The target was endoribonuclease YbeY from an Actinomycetes bacterium.

Target sequence: MTIEITNKSGELVPTESVRTLLQNSLTELKLNPECEVNLVFVDIDEMTELHIKWMDEGGPTDVLSFPMDTPADESEAVTLGDIVISPVVAAQQAATAGHSTDHEIFILAAHGLLHILGYDHANASDEKVMFAMQEELVKKYEATA

Starting antibody Fv, numbered sequentially along each chain: VH: QVQLVQSGAEVKKPGSSVKVSCKASGGSIKYYYTSWVRQAPGQGLEWMGWIFLLTGRTNYAQKFQGRVIITADESSNTAYMELNSLKSEDTAVYYCAKAGDLEFSPYHTGTSLDFDIWGQGTMVTVSS VL: DIVLTQTPLSLPVSLGDQASISCRSSQSLLDRYGNNLLHWYLQKPGQSPKLLIYKASNRYSGVPDRFSGSGSGTDFTLKISRVEAEDLGVYFCSQDLSGLIITFGAGTKLELK

Co-folded model of the target and the binder:
């Protein structure tokens, strides 16, 4: 199992909790536990630079995903891709949503993983499916934490 | 617009190493994939590897695994390719190239390595 | 490894001809998002390659509309409706589907009869 997490944000982040969430999520999604995922926490300036072209009304600015490979079946171990999160943006969203920053970070990590796997939210139906899946992943993790 | 300028031509002996630089201007190399591709005289294009500095990830063609090291330096905005244990068949023009800028939208549609900007090439000649 | 087979390897033409170049992949290049990860480049003599078409059918900025790409899955075609002198050179297809590992076709040389 290879979940690599790098913190370049300068913020305190729940690195081990996120690693466990992602490991559990691979199992819940019926993926080989040897699949690789990289997650990088970045500062707000770096995340803003990444989103210079975005309008205020659109798009995820809190998490980015960079897909690499998709396994052919449950037995294949591949590098799934990379996830990038801003803990500062997560804290802002957590305050608005009325939950802890750590909980928001768990949501964003699950969201990034599902996006790597090809789930999207381009329409309301797909959005409901994807968000239900990410809620379930986070819920199961937090029930065992 | 991003521009890529490579270091000058090199003549090397078998068994030695070469390190080619690729300096970017007009955009930060941290935010796109930088790839190295070589072309032996009269031959086609052969991908060697890439680096994505934002996440720290590198990837190498199996043929070059263990002989190639791709790095980048954010402060100088420069990528490097080092090829070790040189052989005469490593005589080629070495190019750096970038994949297009990432498009950020609510409907991010995956990663694509279509190389839109290429360096001018660096001739490396390996001869005894 | 995904193998790209280009045909023909040499394509002699007269200026003004229509030209058609094929790239066939050993496996489907359709990713999980519905994109065909197949790209076309032109390399003129003594120059670096230049991107023409990305994701099978999208013309890169500044590429004339006489260039068009088509195909899906395993079979792809680059067409030039009216060959001009500046179009002469070697055309390469590339793919980056599996694990973002890039392979190139062997090239098709477009040259005057």
């Amino acid at each position: 199992m290879t979940i690599e997490i790098t913190n370049k944000s300068g913020e305190l982040v729940p690195t081990e909790s996120v690693r466990t969430l992602l490991q559990n999520s691979l199992t819940e999604l019926k993926l080989n536990p040897e699949c690789e995922v990289n997650l990088v926490f970045v500062d707000i300036d770096e995340m803003t630079e990444l989103h210079i072209k975005w309008m205020d009304e659109g798009g995820p600015t809190d998490v980015l995903s960079f897909p690499m490979d998709t396994p052919a079946d449950e037995s294949e171990a591949v590098t799934l891709g990379d996830i990038v999160i801003s803990p500062v943006v997560a804290a802002q969203q957590a305050a608005t949503a009325g939950h802890s920053t750590d909980h928001e970070i768990f949501i964003l990590a699950a969201h990034g993983l599902l996006h790597i796997l090809g789930y999207d939210h381009a329409n309301a139906s797909d959005e409901k499916v994807m968000f239900a899946m990410q809620e379930e992943l986070v819920k199961k993790y937090e029930a065992t934490a | 617009q991003v521009q890529l300028v490579q270091s000058g031509a090199e003549v090397k002996k078998p068994g030695s190493s070469v390190k080619v630089s690729c300096k970017a201007s007009g955009g930060s190399i941290k935010y796109y994939y930088t790839s190295w591709v070589r072309q032996a005289p009269g031959q086609g294009l052969e991908w060697m590897g890439w680096i994505f500095l934002l996440t720290g990830r590198t990837n190498y063609a199996q043929k070059f695994q263990g002989r190639v090291i791709i790095t980048a330096d954010e402060s100088s905005n420069t990528a490097y390719m080092e090829l070790n244990s040189l052989k005469s068949e490593d005589t080629a023009v070495y190019y750096c190239a970038k994949a297009g800028d990432l498009e950020f939208s609510p409907y991010h549609t995956g990663t694509s390595l279509d190389f839109d900007i290429w360096g001018q090439g660096t001739m490396v000649t390996v001869s005894s | 490894d995904i193998v790209l087979t280009q045909t023909p390897l040499s394509l002699p033409v007269s200026l003004g001809d229509q030209a058609s170049i094929s790239c066939r992949s050993s496996q489907s290049l359709l990713d999980r998002y519905g994109n065909n990860l197949l790209h076309w480049y032109l390399q003129k003599p003594g120059q670096s390659p230049k991107l023409l078409i990305y994701k099978a059918s999208n013309r890169y900025s500044g590429v004339p509309d006489r260039f068009s790409g088509s195909g899906s899955g395993t079979d792809f075609t680059l067409k030039i409706s009216r060959v001009e002198a500046e179009d002469l050179g070697v055309y390469f297809c590339s793919q980056d589907l599996s694990g973002l590992i890039i392979t190139f076709g062997a090239g098709t040389k477009l040259e005057l009869k």

Every structure and effect described here came from comparing computed models, not from measurement.

## Round 1

Heavy-chain Y107F with light-chain L100G appeared, in the prediction, to compromise binding severely. Tyr107 had rested against target His121 and Ala122, and Leu100 against target Met68. The mutations removed a hydroxyl and a hydrophobic side chain, but the variant could not be placed reliably enough to show which mattered. The starting design remained the incumbent.

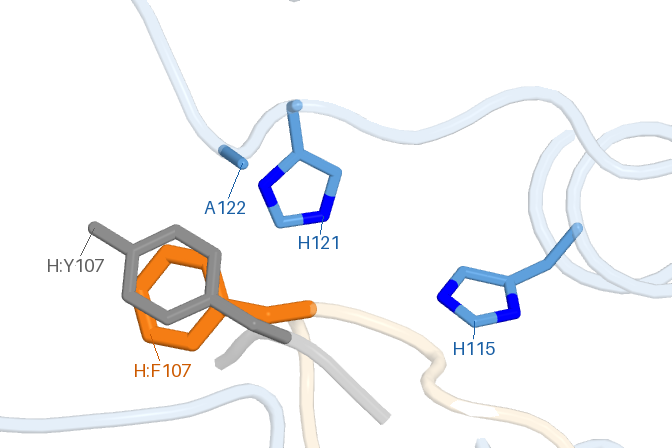
Heavy-chain Y107F is overlaid on the earlier pose, with the old side chain gray, the new one orange, and target His115, His121 and Ala122 blue. These views use one predicted model apiece and draw its polar contacts as dashes; the text goes by what most predictions agree on, which may be fewer bonds.

## Round 2

Heavy-chain F52Y with light-chain S98P was expected to weaken binding greatly. Phe52 had packed against target Phe66, while Ser98 only grazed target Asp69. Burying a hydroxyl or constraining a loop with proline could each be costly, though no dependable structure emerged to support either explanation.

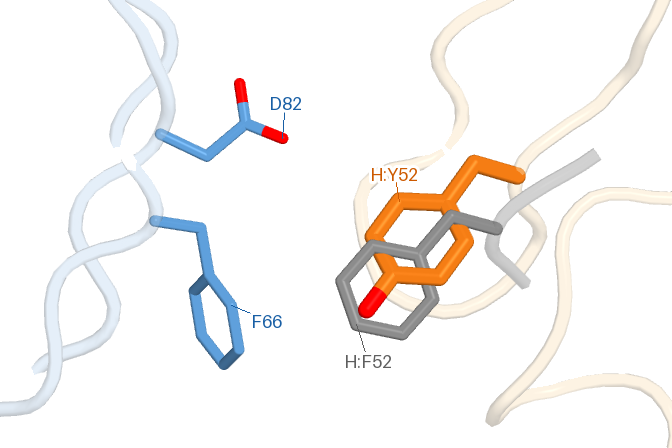
Heavy-chain F52Y is shown with target Phe66 and Asp82.

## Round 3

Heavy-chain T55R with P106Y was modelled as probably far looser than the incumbent. Thr55 had hydrogen-bonded to target Asp82 and, through its backbone, to Asn38; Pro106 had lain against target Trp54. Both replacements were much larger, so crowding was plausible, but their contacts remained uncertain.

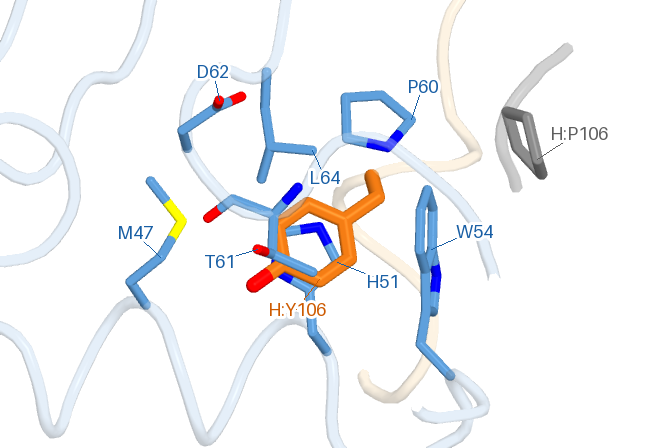
Heavy-chain P106Y is overlaid on the earlier pose near target His51, Trp54 and Leu64.

## Round 4

Carrying heavy-chain Y31G and H108D and light-chain R32L, the binder was predicted to attach much less firmly. All three original residues had made hydrogen bonds to the target: Tyr31 to Glu49, His108 to the Ser65 backbone, and Arg32 to Thr70 and the Ile116 backbone. With no trustworthy new pose, the loss could not be apportioned.

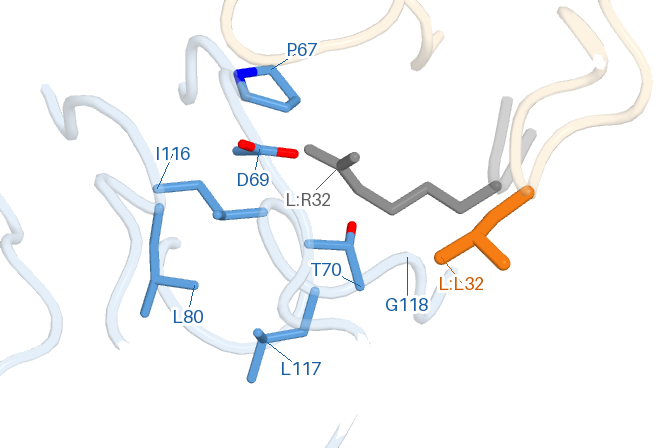
Light-chain R32L is overlaid on the earlier pose near target Thr70, Ile116 and Gly118.

## Round 5

Heavy-chain R57I with S105Q was a large computed loss for binding. Arg57 had formed a salt bridge with target Asp82 and leaned on Met68, whereas Ser105 merely brushed target Trp54 and Pro60. Isoleucine cannot pair with a carboxylate, which suggested a cause, although the new interface was unresolved.

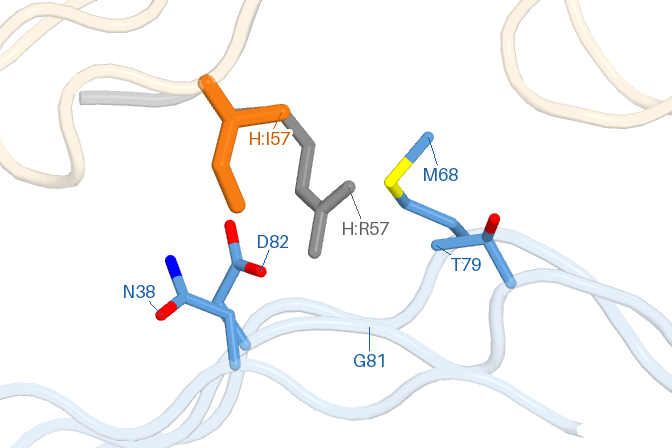
Heavy-chain R57I is overlaid on the earlier pose near target Met68 and Asp82.

## Round 6

Heavy-chain R57N with L102V appeared to compromise modelled binding badly. Asparagine, though polar, lacked the charge and reach that Arg57 had offered target Asp82, and valine shortened a side chain that had touched target Phe66. Either might have contributed; no convincing pose was found.

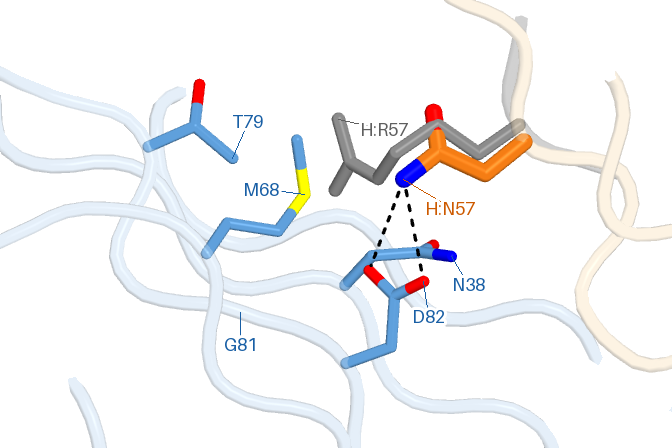
Heavy-chain R57N is shown with target Asn38, Met68 and Asp82.

## Round 7

Heavy-chain R57I and G110S with light-chain L97I were expected to weaken binding sharply. Gly110 and Leu97 had only skimmed target Pro67 and Met68, respectively. The variant's placement was uncertain, but suspicion again fell on removing the salt bridge to target Asp82.

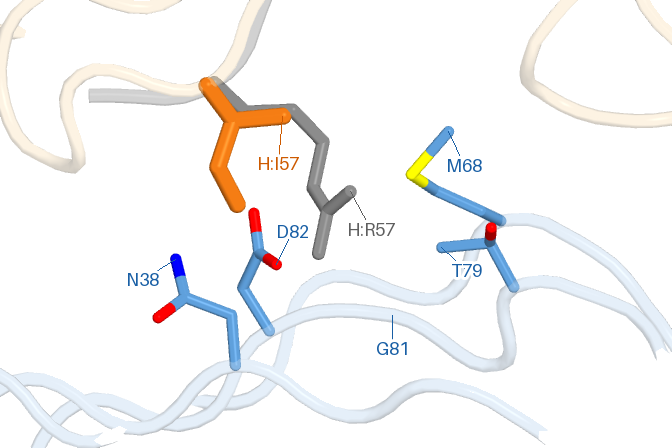
Heavy-chain R57I is overlaid on the earlier pose beside target Met68, Gly81 and Asp82.

## Round 8

Heavy-chain R57F and S105Y with light-chain R32N were computed to be probably much looser than the incumbent. Both arginines, which had reached target Asp82 and Thr70 respectively, were gone, and no reliable contacts could be assigned. Aliphatic, polar and aromatic replacements for Arg57 had now all fared poorly, though always alongside other mutations.

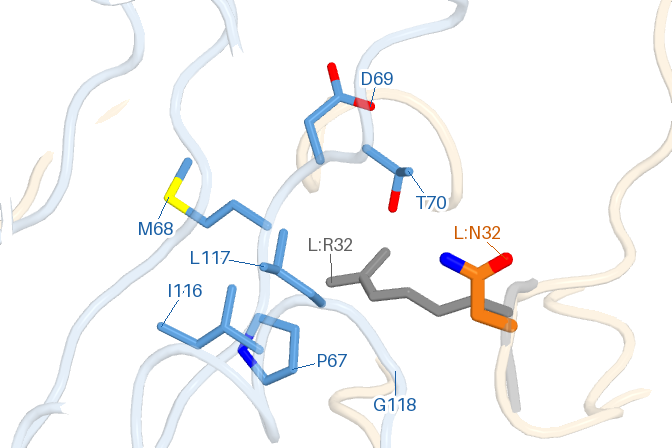
Light-chain R32N is overlaid on the earlier pose near target Thr70, Ile116 and Gly118.

## Round 9

With heavy-chain Y31V and L102R, the binder was predicted to hold the target far less firmly. Valine could not reproduce the hydrogen bond from Tyr31 to target Glu49, and arginine introduced charge where Leu102 had met target Phe66. Both were plausible penalties, unconfirmed by any dependable pose.

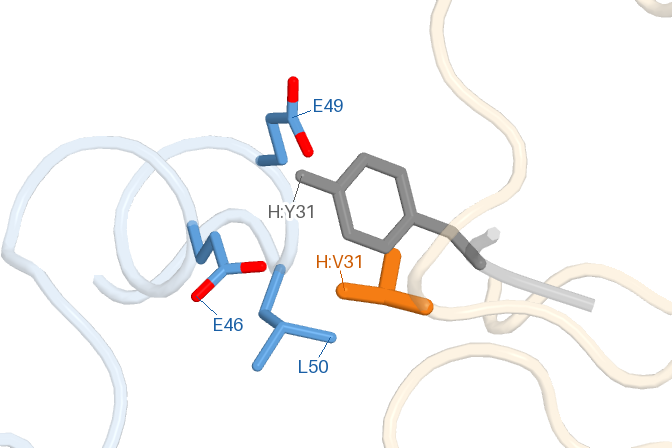
Heavy-chain Y31V is shown with target Glu46, Glu49 and Leu50.

## Round 10

Heavy-chain N59H with light-chain L100F was a major predicted loss for binding. Leu100 had packed against target Met68, which Asn59 touched lightly. Two new rings may have crowded that methionine, but the geometry was too uncertain to tell.

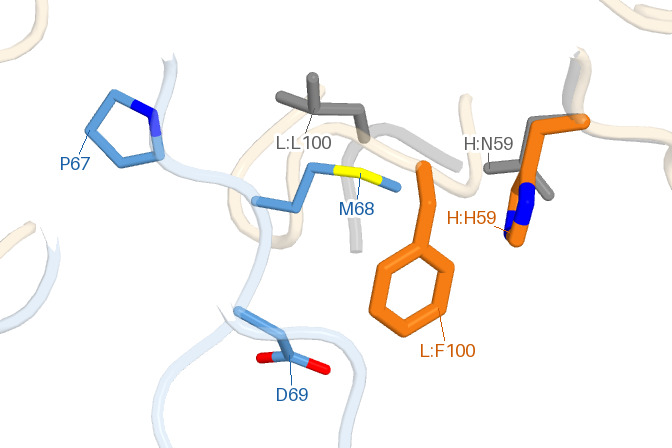
Light-chain L100F and heavy-chain N59H are overlaid on the earlier pose near target Pro67, Met68 and Asp69.

## Round 11

Heavy-chain T111I with light-chain Y33F appeared to boost predicted binding, and both entered the incumbent. Thr111 had hydrogen-bonded to the backbone of target Pro67; Ile111 instead packed against Pro67 and Phe66, and heavy-chain Phe104 also reached Phe66. Tyr33 had touched target Pro67 and Gly118 and bonded to the His115 backbone, whereas Phe33 kept no consistent contact. The added nonpolar packing may have outweighed the lost hydrogen bonds, whose net value can be small when water competes for them.

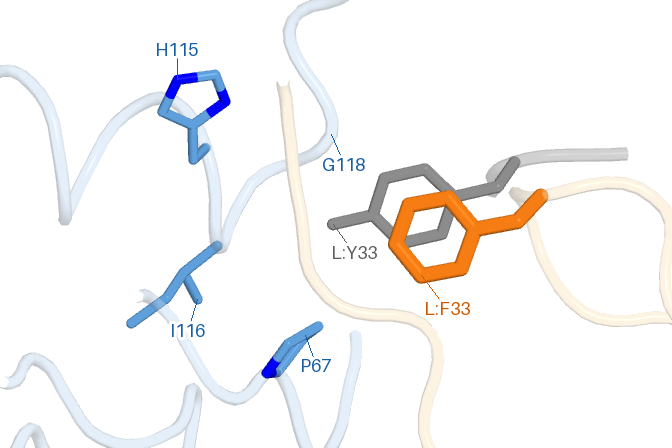
Light-chain Y33F is shown with target Pro67, His115 and Gly118.

## Round 12

Heavy-chain F52A with Y107K was expected to weaken binding drastically relative to the new incumbent. There, Phe52 had met target Phe66, and Tyr107 had lain against target His115 and His121. The variant had no well-defined placement, perhaps because it lacked both broad aromatic surfaces.

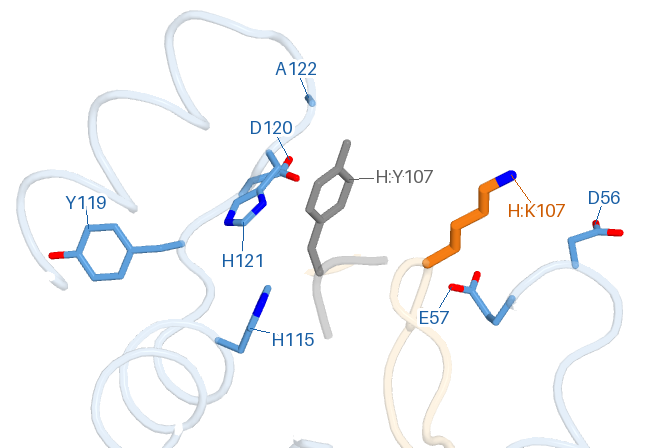
Heavy-chain Y107K is overlaid on the earlier pose near target His115, Asp120 and His121.

## Round 13

Heavy-chain E103I with F104V was modelled as probably looser than the incumbent. Position 103 made no lasting contact in either form. Phe104 had packed against target Trp54, Leu64 and Phe66, while Val104 only grazed Trp54, Met55 and Leu64. Valine seemed too short to fill this hydrophobic patch, and shifts elsewhere, including heavy-chain Tyr31 meeting target Lys53, did not compensate.

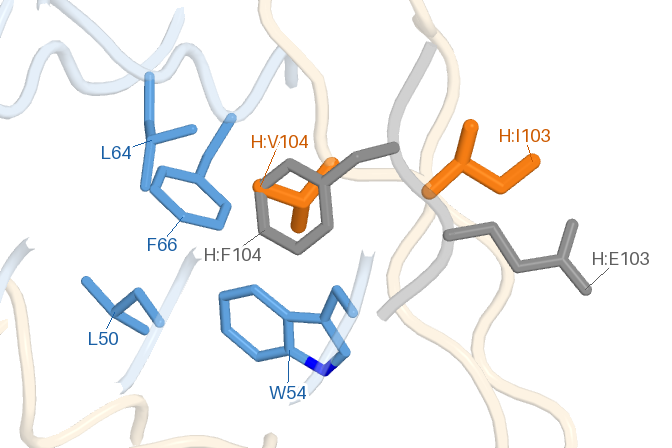
Heavy-chain F104V and E103I are shown with target Trp54, Leu64 and Phe66.

## Round 14

Carrying heavy-chain Y107I and light-chain R32Y, the binder was predicted to attach less firmly. Ile107 lost target His121 and scarcely reached His115. Tyr32 lay against target Thr70 and Gly118 but lacked the arginine's hydrogen bonds to Thr70 and the Ile116 backbone. Heavy-chain Phe104 also lost its packing against target Trp54, so both poorer fit and missing polar contacts may have counted.

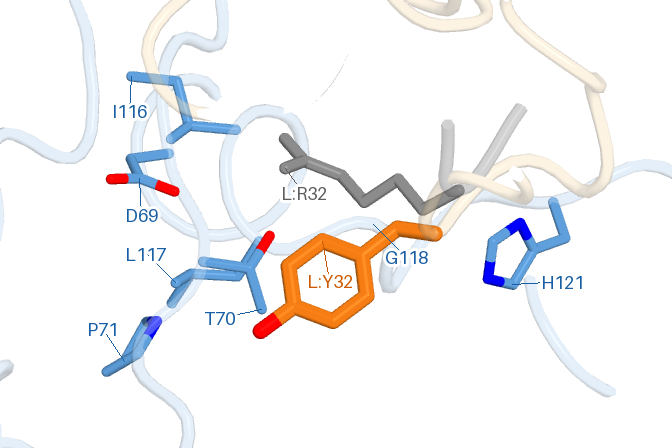
Light-chain R32Y is shown with target Thr70, Ile116 and Gly118.

## Round 15

Heavy-chain H108V with T109V was a large computed gain for binding, and both were carried forward. In the incumbent, His108 had no stable contact and Thr109 only brushed target Ser65 and Pro67. Now Val108 packed against target Pro67 and His115, and Val109 against Leu64 and Phe66. The backbones of Val109 and heavy-chain Tyr107 both hydrogen-bonded to that of target Ser65, and Tyr107 reached target Val63.

Valine favors an extended backbone, so the pair may have helped the loop lie along this target strand while covering its nonpolar side chains. Elsewhere, heavy-chain Leu54 and Phe104 left target Phe66, and heavy-chain Arg57 replaced Thr55 in bonding to target Asn38.

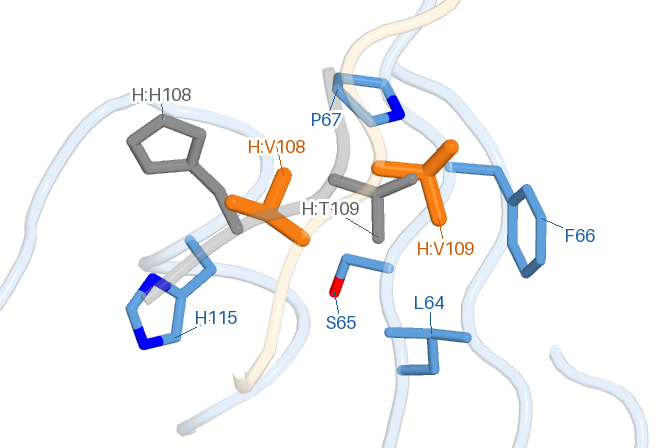
Heavy-chain T109V and H108V are shown with target Leu64, Ser65, Phe66, Pro67 and His115.

## Round 16

Heavy-chain L54F, T55V and G110S appeared to strengthen modelled binding, and all joined the incumbent. Phe54 kept the leucine's backbone hydrogen bond to target Lys8 and its contact with Leu50, while adding Glu46, Phe66 and Val84. Val55 gave up the hydrogen bond to target Asp82 but packed against it and Phe66, and its backbone took over the Asn38 bond from heavy-chain Arg57. Ser110, like the glycine, made no persistent contact. Fuller hydrophobic coverage plausibly explained the gain, despite heavy-chain Lys30 now lying near the like charge of target Lys8.

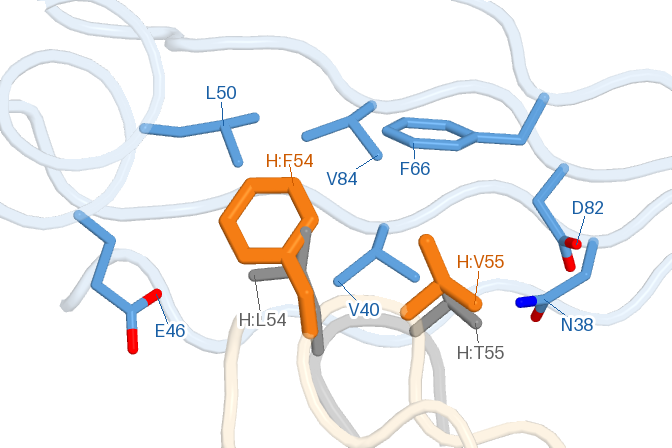
Heavy-chain L54F and T55V are shown with target Asn38, Leu50, Phe66, Asp82 and Val84.

## Round 17

Heavy-chain Y31R with V108I was expected to leave binding about as it was, and neither was kept. Arg31 replaced the tyrosine's hydrogen bond to target Glu49 with a salt bridge, and Ile108 added target His115 to the valine's contacts with Ser65 and Pro67. Target Lys8 was no longer close to heavy-chain Lys30 but lost its bond to heavy-chain Phe54. These changes may have cancelled.

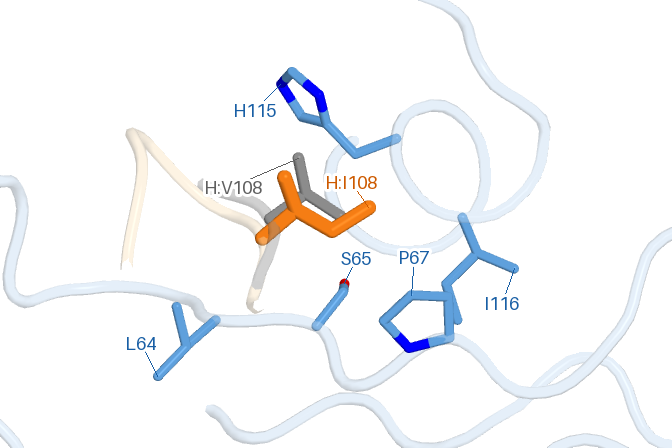
Heavy-chain V108I is shown with target Ser65, Pro67 and His115.

## The resulting design

The best design came from round 16 and was predicted to bind far better than the start, with a confidently modelled interface. It carried heavy-chain L54F, T55V, H108V, T109V, G110S and T111I, and light-chain Y33F.

Final sequence: VH: QVQLVQSGAEVKKPGSSVKVSCKASGGSIKYYYTSWVRQAPGQGLEWMGWIFLFVGRTNYAQKFQGRVIITADESSNTAYMELNSLKSEDTAVYYCAKAGDLEFSPYVVSISLDFDIWGQGTMVTVSS VL: DIVLTQTPLSLPVSLGDQASISCRSSQSLLDRFGNNLLHWYLQKPGQSPKLLIYKASNRYSGVPDRFSGSGSGTDFTLKISRVEAEDLGVYFCSQDLSGLIITFGAGTKLELK

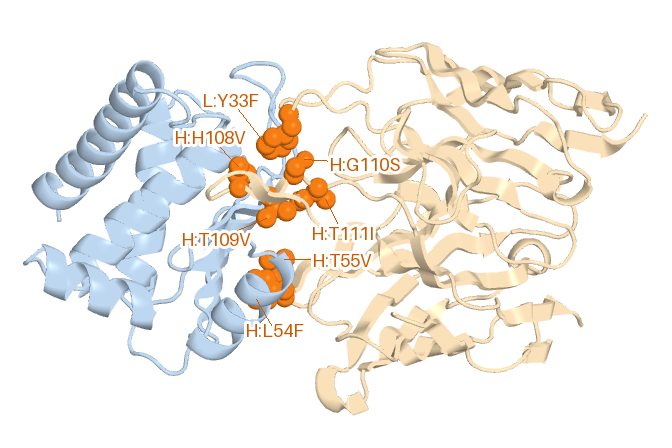
The whole final complex is shown with the target pale blue, the binder pale orange and the mutated side chains as orange spheres.

The predictions favored nonpolar coverage of the target strand from Val63 to Pro67. On the heavy chain, this meant β-branched hydrophobic residues at 108, 109 and 111, backbone pairing from 107 and 109 to target Ser65, and Phe54 and Val55 beside target Phe66. They also favored keeping heavy-chain Phe52, Phe104 and Tyr107 as aromatic contacts, and light-chain Leu100 against target Met68. The preferred polar anchors were heavy-chain Arg57 at target Asp82, light-chain Arg32 at the backbone of target His115 and Ile116, and tyrosine or arginine at heavy-chain 31 facing target Glu49.

The changes to avoid, by the same predictions, were shrinking the aromatic contacts, replacing the anchoring arginines, and removing or enlarging the light-chain Leu100 side chain. Because every mutation was tried in combination, each single-position preference remained an inference.